# Side-chain edits in a minibinder designed against a 3'-5' exonuclease

The target is a 3'-5' exonuclease from an unclassified Bacteroidota organism, possibly a single domain of the full protein. Its site consists mainly of two loops, with additional lysines supplied by helices. The binder has 63 residues and meets this site with two helices.

Target sequence: MNNSYQSKITKEEIAELPLTKFNEEIIVIDNKKKLEAIIADLKKERILGFDTETRPAFKKGRTNKVALLQLSSEHKAYLFRLNKIGLPDSLKEILSDDKTLKIGIAIRDDIKILQKLNKFEANSFVELQQFVKQFNIENNGMKKLAGIVLKSKISKAQQLSNWENETLTEAQLNYAATDAWICYKIYKKLSAI

Starting binder sequence: MDEELEYPIRTAIRVIRIAIKALEDSGGNEEDNEIILEQLKLRMRDFVQYLEEYFERKKRERQ

In silico complex, binder last:
Amino acid sequence: MNNSYQSKITKEEIAELPLTKFNEEIIVIDNKKKLEAIIADLKKERILGFDTETRPAFKKGRTNKVALLQLSSEHKAYLFRLNKIGLPDSLKEILSDDKTLKIGIAIRDDIKILQKLNKFEANSFVELQQFVKQFNIENNGMKKLAGIVLKSKISKAQQLSNWENETLTEAQLNYAATDAWICYKIYKKLSAI
Amino acid sequence: MDEELEYPIRTAIRVIRIAIKALEDSGGNEEDNEIILEQLKLRMRDFVQYLEEYFERKKRERQ
Repeated sequence: MNNSYQSKITKEEIAELPLTKFNEEIIVIDNKKKLEAIIADLKKERILGFDTETRPAFKKGRTNKVALLQLSSEHKAYLFRLNKIGLPDSLKEILSDDKTLKIGIAIRDDIKILQKLNKFEANSFVELQQFVKQFNIENNGMKKLAGIVLKSKISKAQQLSNWENETLTEAQLNYAATDAWICYKIYKKLSAI
Repeated sequence: MDEELEYPIRTAIRVIRIAIKALEDSGGNEEDNEIILEQLKLRMRDFVQYLEEYFERKKRERQ
């Protein structure tokens, strides 16, 4: 396997890169009416980018509640509003399916928060922070990995926004879809076998 | 420390660390920085409101 990737990238190098974002179909799921059709489509995918979003809460609770689960393929991003639908059994089946890879960054906490909504055995999750090491890549943050692997920069400006808003803004939707899709793209690029 | 204080303080630290990292990583992008700072401001208002309500409740409990 050819090791052609930088091991580290600087902020200055990233600043020179073109901005990228997900520009294709974003499907927001905030009720259960179309859920079975959406799950059937997702089960056709072998690889999905994965991320979650949570609104920080300052009141003590048993857990911070996850508001959004993103699953992305090459051309579609599915944004599940978990604060509105919980984690339905059919959706958790995707997270447990050992035939579908779920690709993310720093996923342990994401998995734990999801498991608090509905118990499942996490199968076939790929942690990019570990996966990239076989390519001699030492950086592990999403912006740096996008720079090294995809030669692109991404915005993280919406990270602290309120993911429990009644209607998510276009900027929030684009941000959340991009984060999951970037994980998919990084994995596909590195795995070009 | 009181758990009713430890939890919100730990959350505030995490929010601030996220905001600092995002500002450092923005490369001086003014539009991104404005958004990051506005979101940080809103989260810190939530934190301050929680602390004010906490201390007001504790003051009443001492009476």

One target loop, Pro56 to Lys60, presents Phe58 to binder residues Tyr7, Pro8, Thr11, Asp46, Phe47 and Tyr50. The other, Ser155 to Ser161, meets binder residues Val15 and Ile18 on helix 1 and a face of helix 2 running from Asp32 to Arg43. All structures and outcomes here are computed predictions, and none has been measured in a laboratory.

## Trial 1: A22L

In this binder, A22L is predicted to boost binding over the starting design. Binder Ala22, on helix 1, has no steady contact with the target, whereas Leu22 rests against target Lys156 and Leu160. The longer hydrophobic side chain probably fills space that alanine cannot reach, meeting another leucine and the aliphatic part of a lysine. A22L is carried forward in the running best.

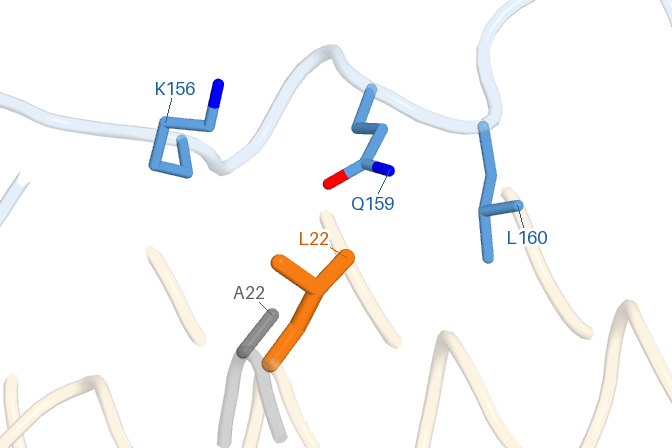
A22L is shown with target Lys156, Gln159 and Leu160, with the old side chain in gray, the new one in orange and target residues in blue. The close-ups each come from a single predicted structure, whose polar contacts are dashed; some don't hold up in repeat predictions, and the text doesn't count them.

## Trial 2: F47R

F47R greatly weakens predicted affinity for the target relative to the running best. Binder position 47, on helix 2, contacts target Phe58 with either side chain. Elsewhere, binder Arg43 gains packing against target Leu160, but the binder loses the Val15 contact with target Pro56, the Glu24 backbone hydrogen bond to target Lys11 and the Asp46 salt bridge to target Arg55. A charged group is probably a poor substitute in the aromatic cluster around Phe58, and the scattered losses suggest a shifted fit. Phe47 stays.

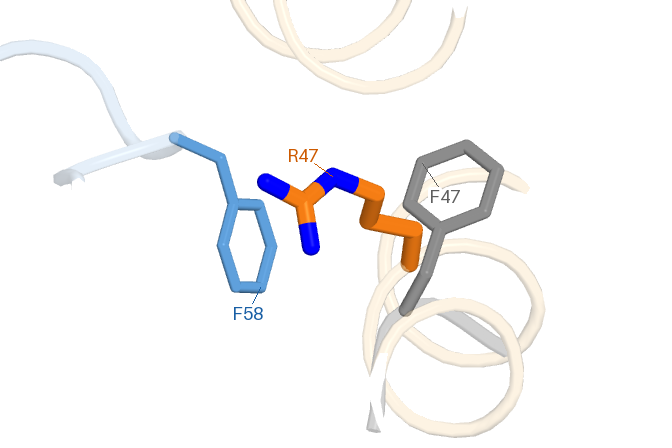
F47R is shown with target Phe58.

## Trial 3: I36L/D46M

With I36L/D46M, predicted affinity is sharply diminished versus the running best. Before these helix 2 edits, binder Ile36 contacts target Ala157, while binder Asp46 pairs with target Arg55 and lies against Phe58. The edited binder cannot be placed reliably on the target, so its contacts offer no explanation. Altered branching at position 36, lost charge at position 46 or both could be responsible. Neither edit is kept.

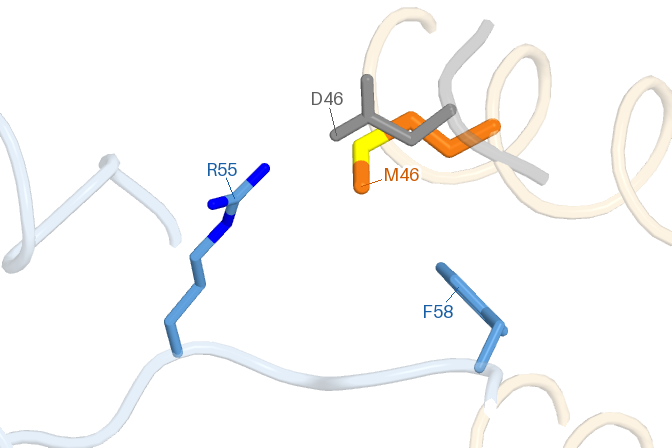
D46M is shown with target Arg55 and Phe58.

## Trial 4: R14Y

Following R14Y, predicted affinity is maintained at about the level of the running best. Binder Arg14, on helix 1, only grazes target Pro56 and Asn64, and Tyr14 finds no steady partner. The position appears too peripheral for an exchange of charge for an aromatic ring to matter. Arg14 is retained.

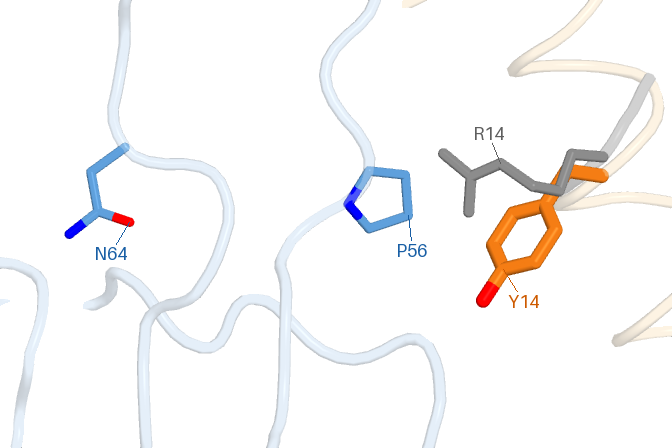
R14Y is shown with target Pro56 and Asn64.

## Trial 5: Q39N

The Q39N variant shows better predicted binding than the running best. At binder position 39, on helix 2, both glutamine and asparagine sit against target Leu160 and Ser161. The edit preserves the amide and removes a methylene group. A shorter side chain may fit more easily beside this loop, although the unchanged contacts do not explain the gain. Q39N joins A22L in the running best.

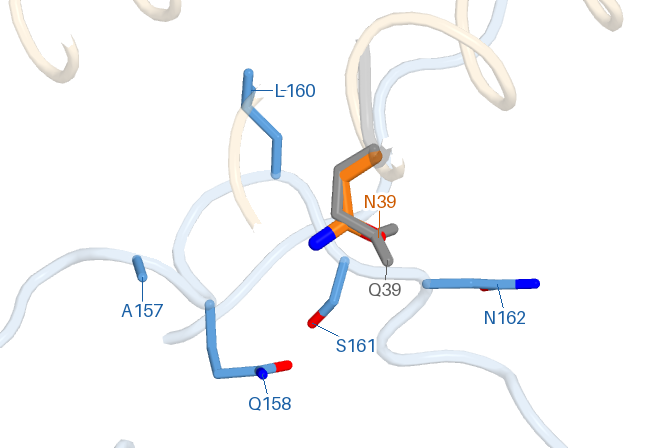
Q39N is shown with target Ala157, Gln158, Leu160, Ser161 and Asn162.

## Trial 6: E3D

For E3D, computed binding is essentially steady against the running best. Binder Glu3, near the start of helix 1, forms a salt bridge with target Lys60. Asp3 has the same charge but less reach, and makes no lasting target contact. The bridge therefore seems to contribute little, as is common for ion pairs exposed to water. Glu3 remains.

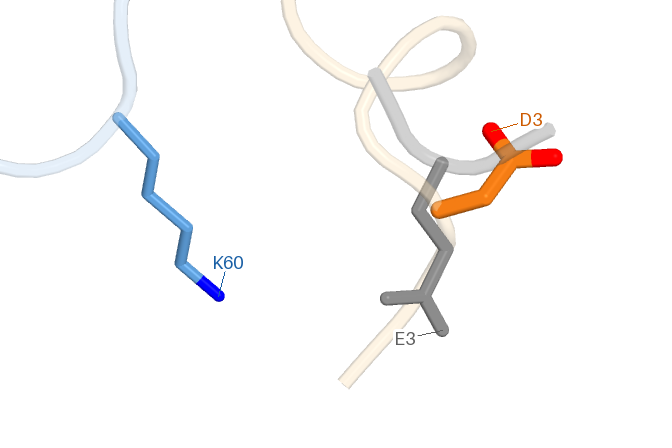
E3D is shown with target Lys60.

## Trial 7: Y7W

In this binder, Y7W is not predicted to alter binding appreciably. Binder Tyr7, on helix 1 of the running best, lies along target Phe58, Lys59 and Lys60. Trp7 keeps the Phe58 and Lys60 contacts, gives up Lys59 and hydrogen bonds to the backbone of target Ala57. The gain and loss may roughly cancel, and the edit is not adopted.

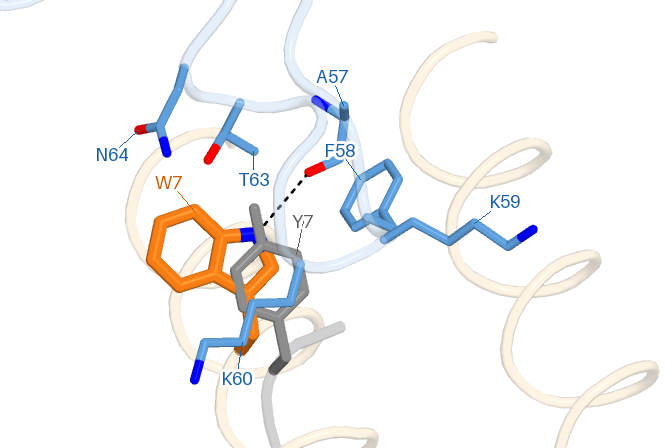
Y7W is shown with target Ala57, Phe58, Lys59, Lys60, Thr63 and Asn64.

## Trial 8: L22Y

L22Y substantially weakens modelled affinity compared with the running best. Binder Leu22 contacts target Lys156 and Leu160. Tyr22 keeps Lys156 but trades Leu160 for packing and a hydrogen bond with target Gln159, while binder Asp25 loses its backbone hydrogen bond to target Lys143. The rigid ring probably cannot occupy the space beside Leu160 as leucine does, and the new polar contact does not appear to compensate. Leu22 stays.

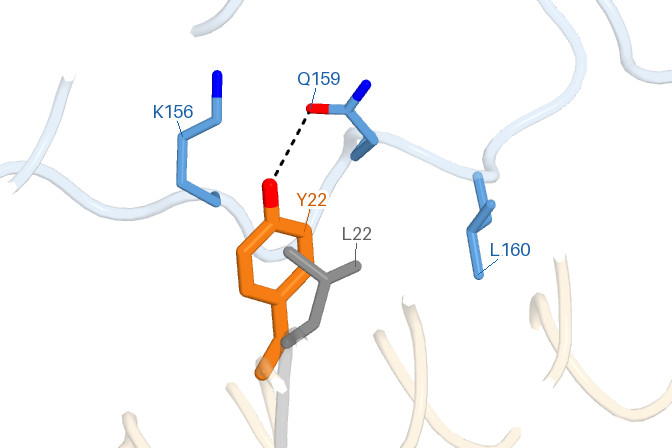
L22Y is shown with target Lys156, Gln159 and Leu160.

## Trial 9: P8A/F47Y

With P8A/F47Y, expected affinity is greatly diminished versus the running best. Binder Pro8, on helix 1, and Phe47, on helix 2, both contact target Phe58. Afterward, Ala8 only brushes that ring, Tyr47 remains against it and binder Val15 newly reaches it. The added hydroxyl may be poorly accommodated in a nonpolar cluster, but the effects of the two edits cannot be separated. Both are set aside.

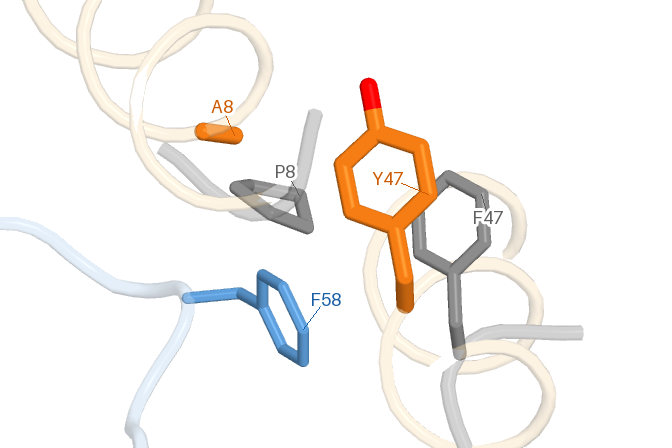
P8A/F47Y is shown with target Phe58.

## Trial 10: D32L

Following D32L, predicted affinity decreases steeply from the running best. Binder Asp32, on helix 2, hydrogen bonds to target Ser155 and rests against Ala157, whereas Leu32 makes only glancing contact with either. Binder Leu22 also loses target Leu160, and binder Asp25 exchanges its backbone hydrogen bond to target Lys143 for a salt bridge. A leucine side chain cannot accept a hydrogen bond, so the edit plausibly removes a polar anchor that positions this end of the binder. Asp32 is retained.

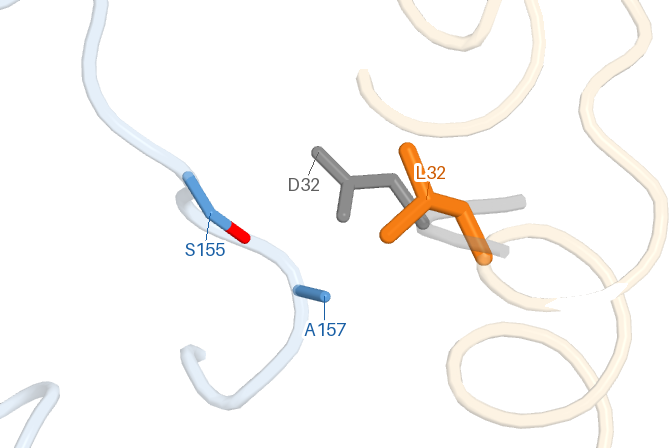
D32L is shown with target Ser155 and Ala157.

## Trial 11: P8V/N39L

The P8V/N39L variant shows poorer predicted binding than the running best. Binder Val8 contacts target Phe58 as proline does. Binder Leu39 keeps the contacts of Asn39 with target Leu160 and Ser161 and adds Gln158, while binder Tyr7 gains a hydrogen bond to the backbone of target Ala57. These added contacts do not account for the decline. Position 39 may prefer a small polar group, but valine at position 8 could also be responsible. Neither edit is kept.

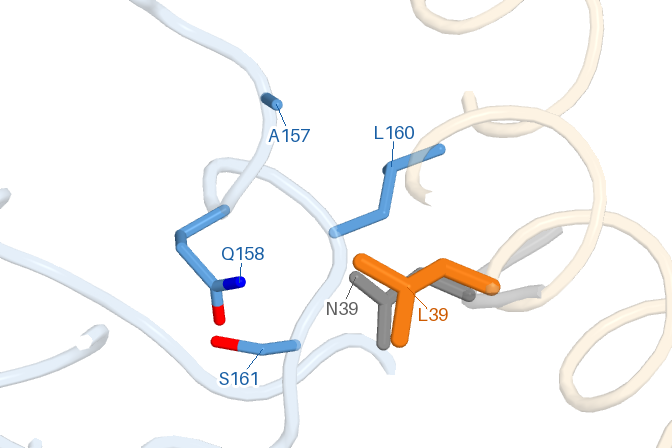
N39L is shown with target Ala157, Gln158, Leu160 and Ser161.

## Trial 12: P8G/R43H

For P8G/R43H, predicted binding is higher than for the running best. Binder Arg43, on helix 2, contacts target Pro56 and hydrogen bonds to the backbone of target Leu160, but places a positive charge near target Arg55. His43, likely mostly neutral, preserves the packing and hydrogen bond without that pairing of like charges. Binder Gly8 largely gives up proline's contact with target Phe58, and binder Ala12 now meets the ring.

Relief of repulsion and a resettling of helix 1 are both plausible causes, and neither edit is tested alone. Both enter the running best, alongside A22L and Q39N.

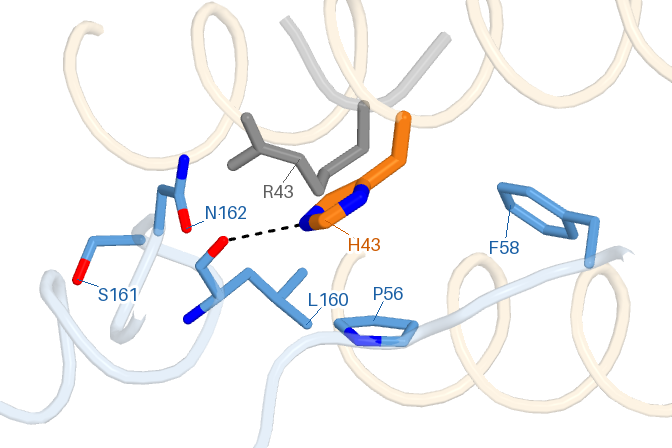
R43H is shown with target Pro56, Phe58, Leu160, Ser161 and Asn162.

## Trial 13: D32Y

In this binder, D32Y is predicted to reduce binding relative to the running best. Binder Tyr32 lies against target Ser155 and Ala157 but lacks aspartate's hydrogen bond to Ser155. Binder Asp25 loses its backbone hydrogen bond to target Lys143, and binder Ile36 loses contact with Ala157. Leucine and tyrosine at position 32 forfeit the same hydrogen bonds, which suggests that a small acceptor suits this spot better than added bulk. Asp32 stays.

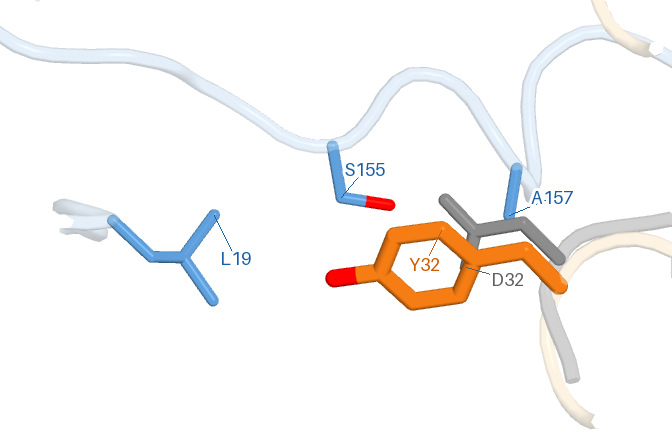
D32Y is shown with target Leu19, Ser155 and Ala157.

## Trial 14: Y7F/L22F

Y7F/L22F strongly weakens computed affinity compared with the running best. Binder Phe7 preserves tyrosine's contacts with target Phe58, Lys59 and Lys60, and binder Thr11 gains a hydrogen bond to the backbone of target Ala57. Binder Phe22 keeps target Lys156 but contacts Gln159 in place of Leu160, while binder Ile18 loses Gln159. The resemblance to L22Y points to the ring at position 22 as a likely cause, though a contribution from Y7F cannot be excluded. Neither edit is adopted.

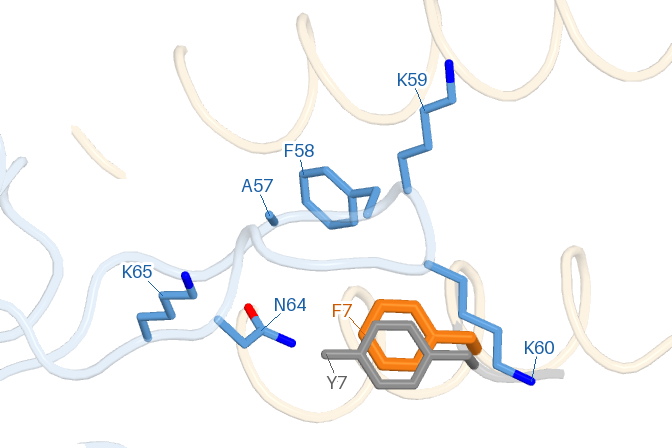
Y7F is shown with target Ala57, Phe58, Lys59, Lys60, Asn64 and Lys65.

## Trial 15: Y50W

With Y50W, the predicted affinity of the running best is approximately retained. At binder position 50, on helix 2, tyrosine and tryptophan both lie against target Phe58 and Lys59. The larger ring seems to be tolerated without finding a new partner. Tyr50 remains.

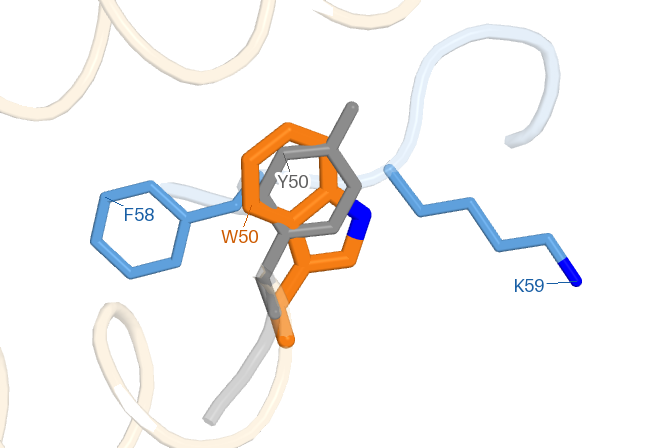
Y50W is shown with target Phe58 and Lys59.

## The P8G/A22L/Q39N/R43H design

The best design overall carries P8G/A22L/Q39N/R43H. It is predicted to bind far better than the starting design, and its interface is modelled with confidence.

Final binder sequence: MDEELEYGIRTAIRVIRIAIKLLEDSGGNEEDNEIILENLKLHMRDFVQYLEEYFERKKRERQ

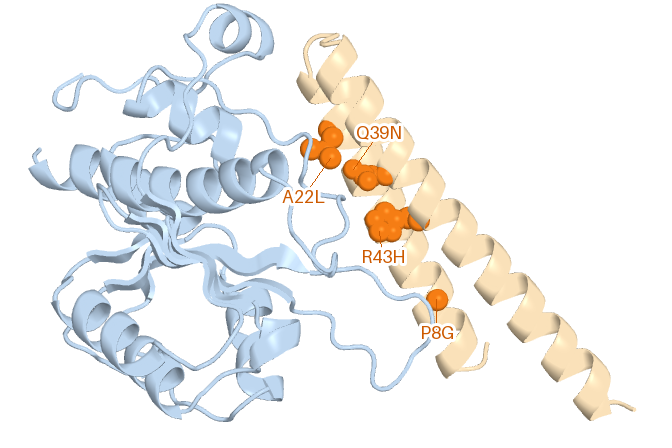
The whole final complex is shown with the target in pale blue, the binder in pale orange and the side chains that differ from the start as orange spheres.

## What the target wants from a binder

At the target's Ser155 to Ser161 loop, the predictions favor closely matched side chain size and polarity. Binder position 22 does best with leucine, which reaches target Lys156 and Leu160, while alanine falls short and aromatic rings miss Leu160. Position 32 favors aspartate, hydrogen bonded to target Ser155, over leucine or tyrosine, and position 39 favors the shorter amide of asparagine. Binder Val15, Ile18, Ile35 and Ile36 supply the surrounding hydrophobic contacts, though none is edited alone.

Around target Phe58, the predictions favor an aromatic cluster with phenylalanine at binder position 47 and either tyrosine or tryptophan at positions 7 and 50. Histidine at position 43 is favored together with glycine at position 8, a combination that keeps the hydrogen bond to the target's Leu160 backbone without setting an arginine beside target Arg55.

The predictions argue against arginine at position 47, rings at position 22 and loss of the hydrogen bond at position 32. They also disfavor I36L/D46M, P8A/F47Y and P8V/N39L as pairs, while the edits tried at peripheral positions 3 and 14 make little difference. Across the site, preserving well-placed packing and hydrogen bonds appears to count for more than simply adding contacts.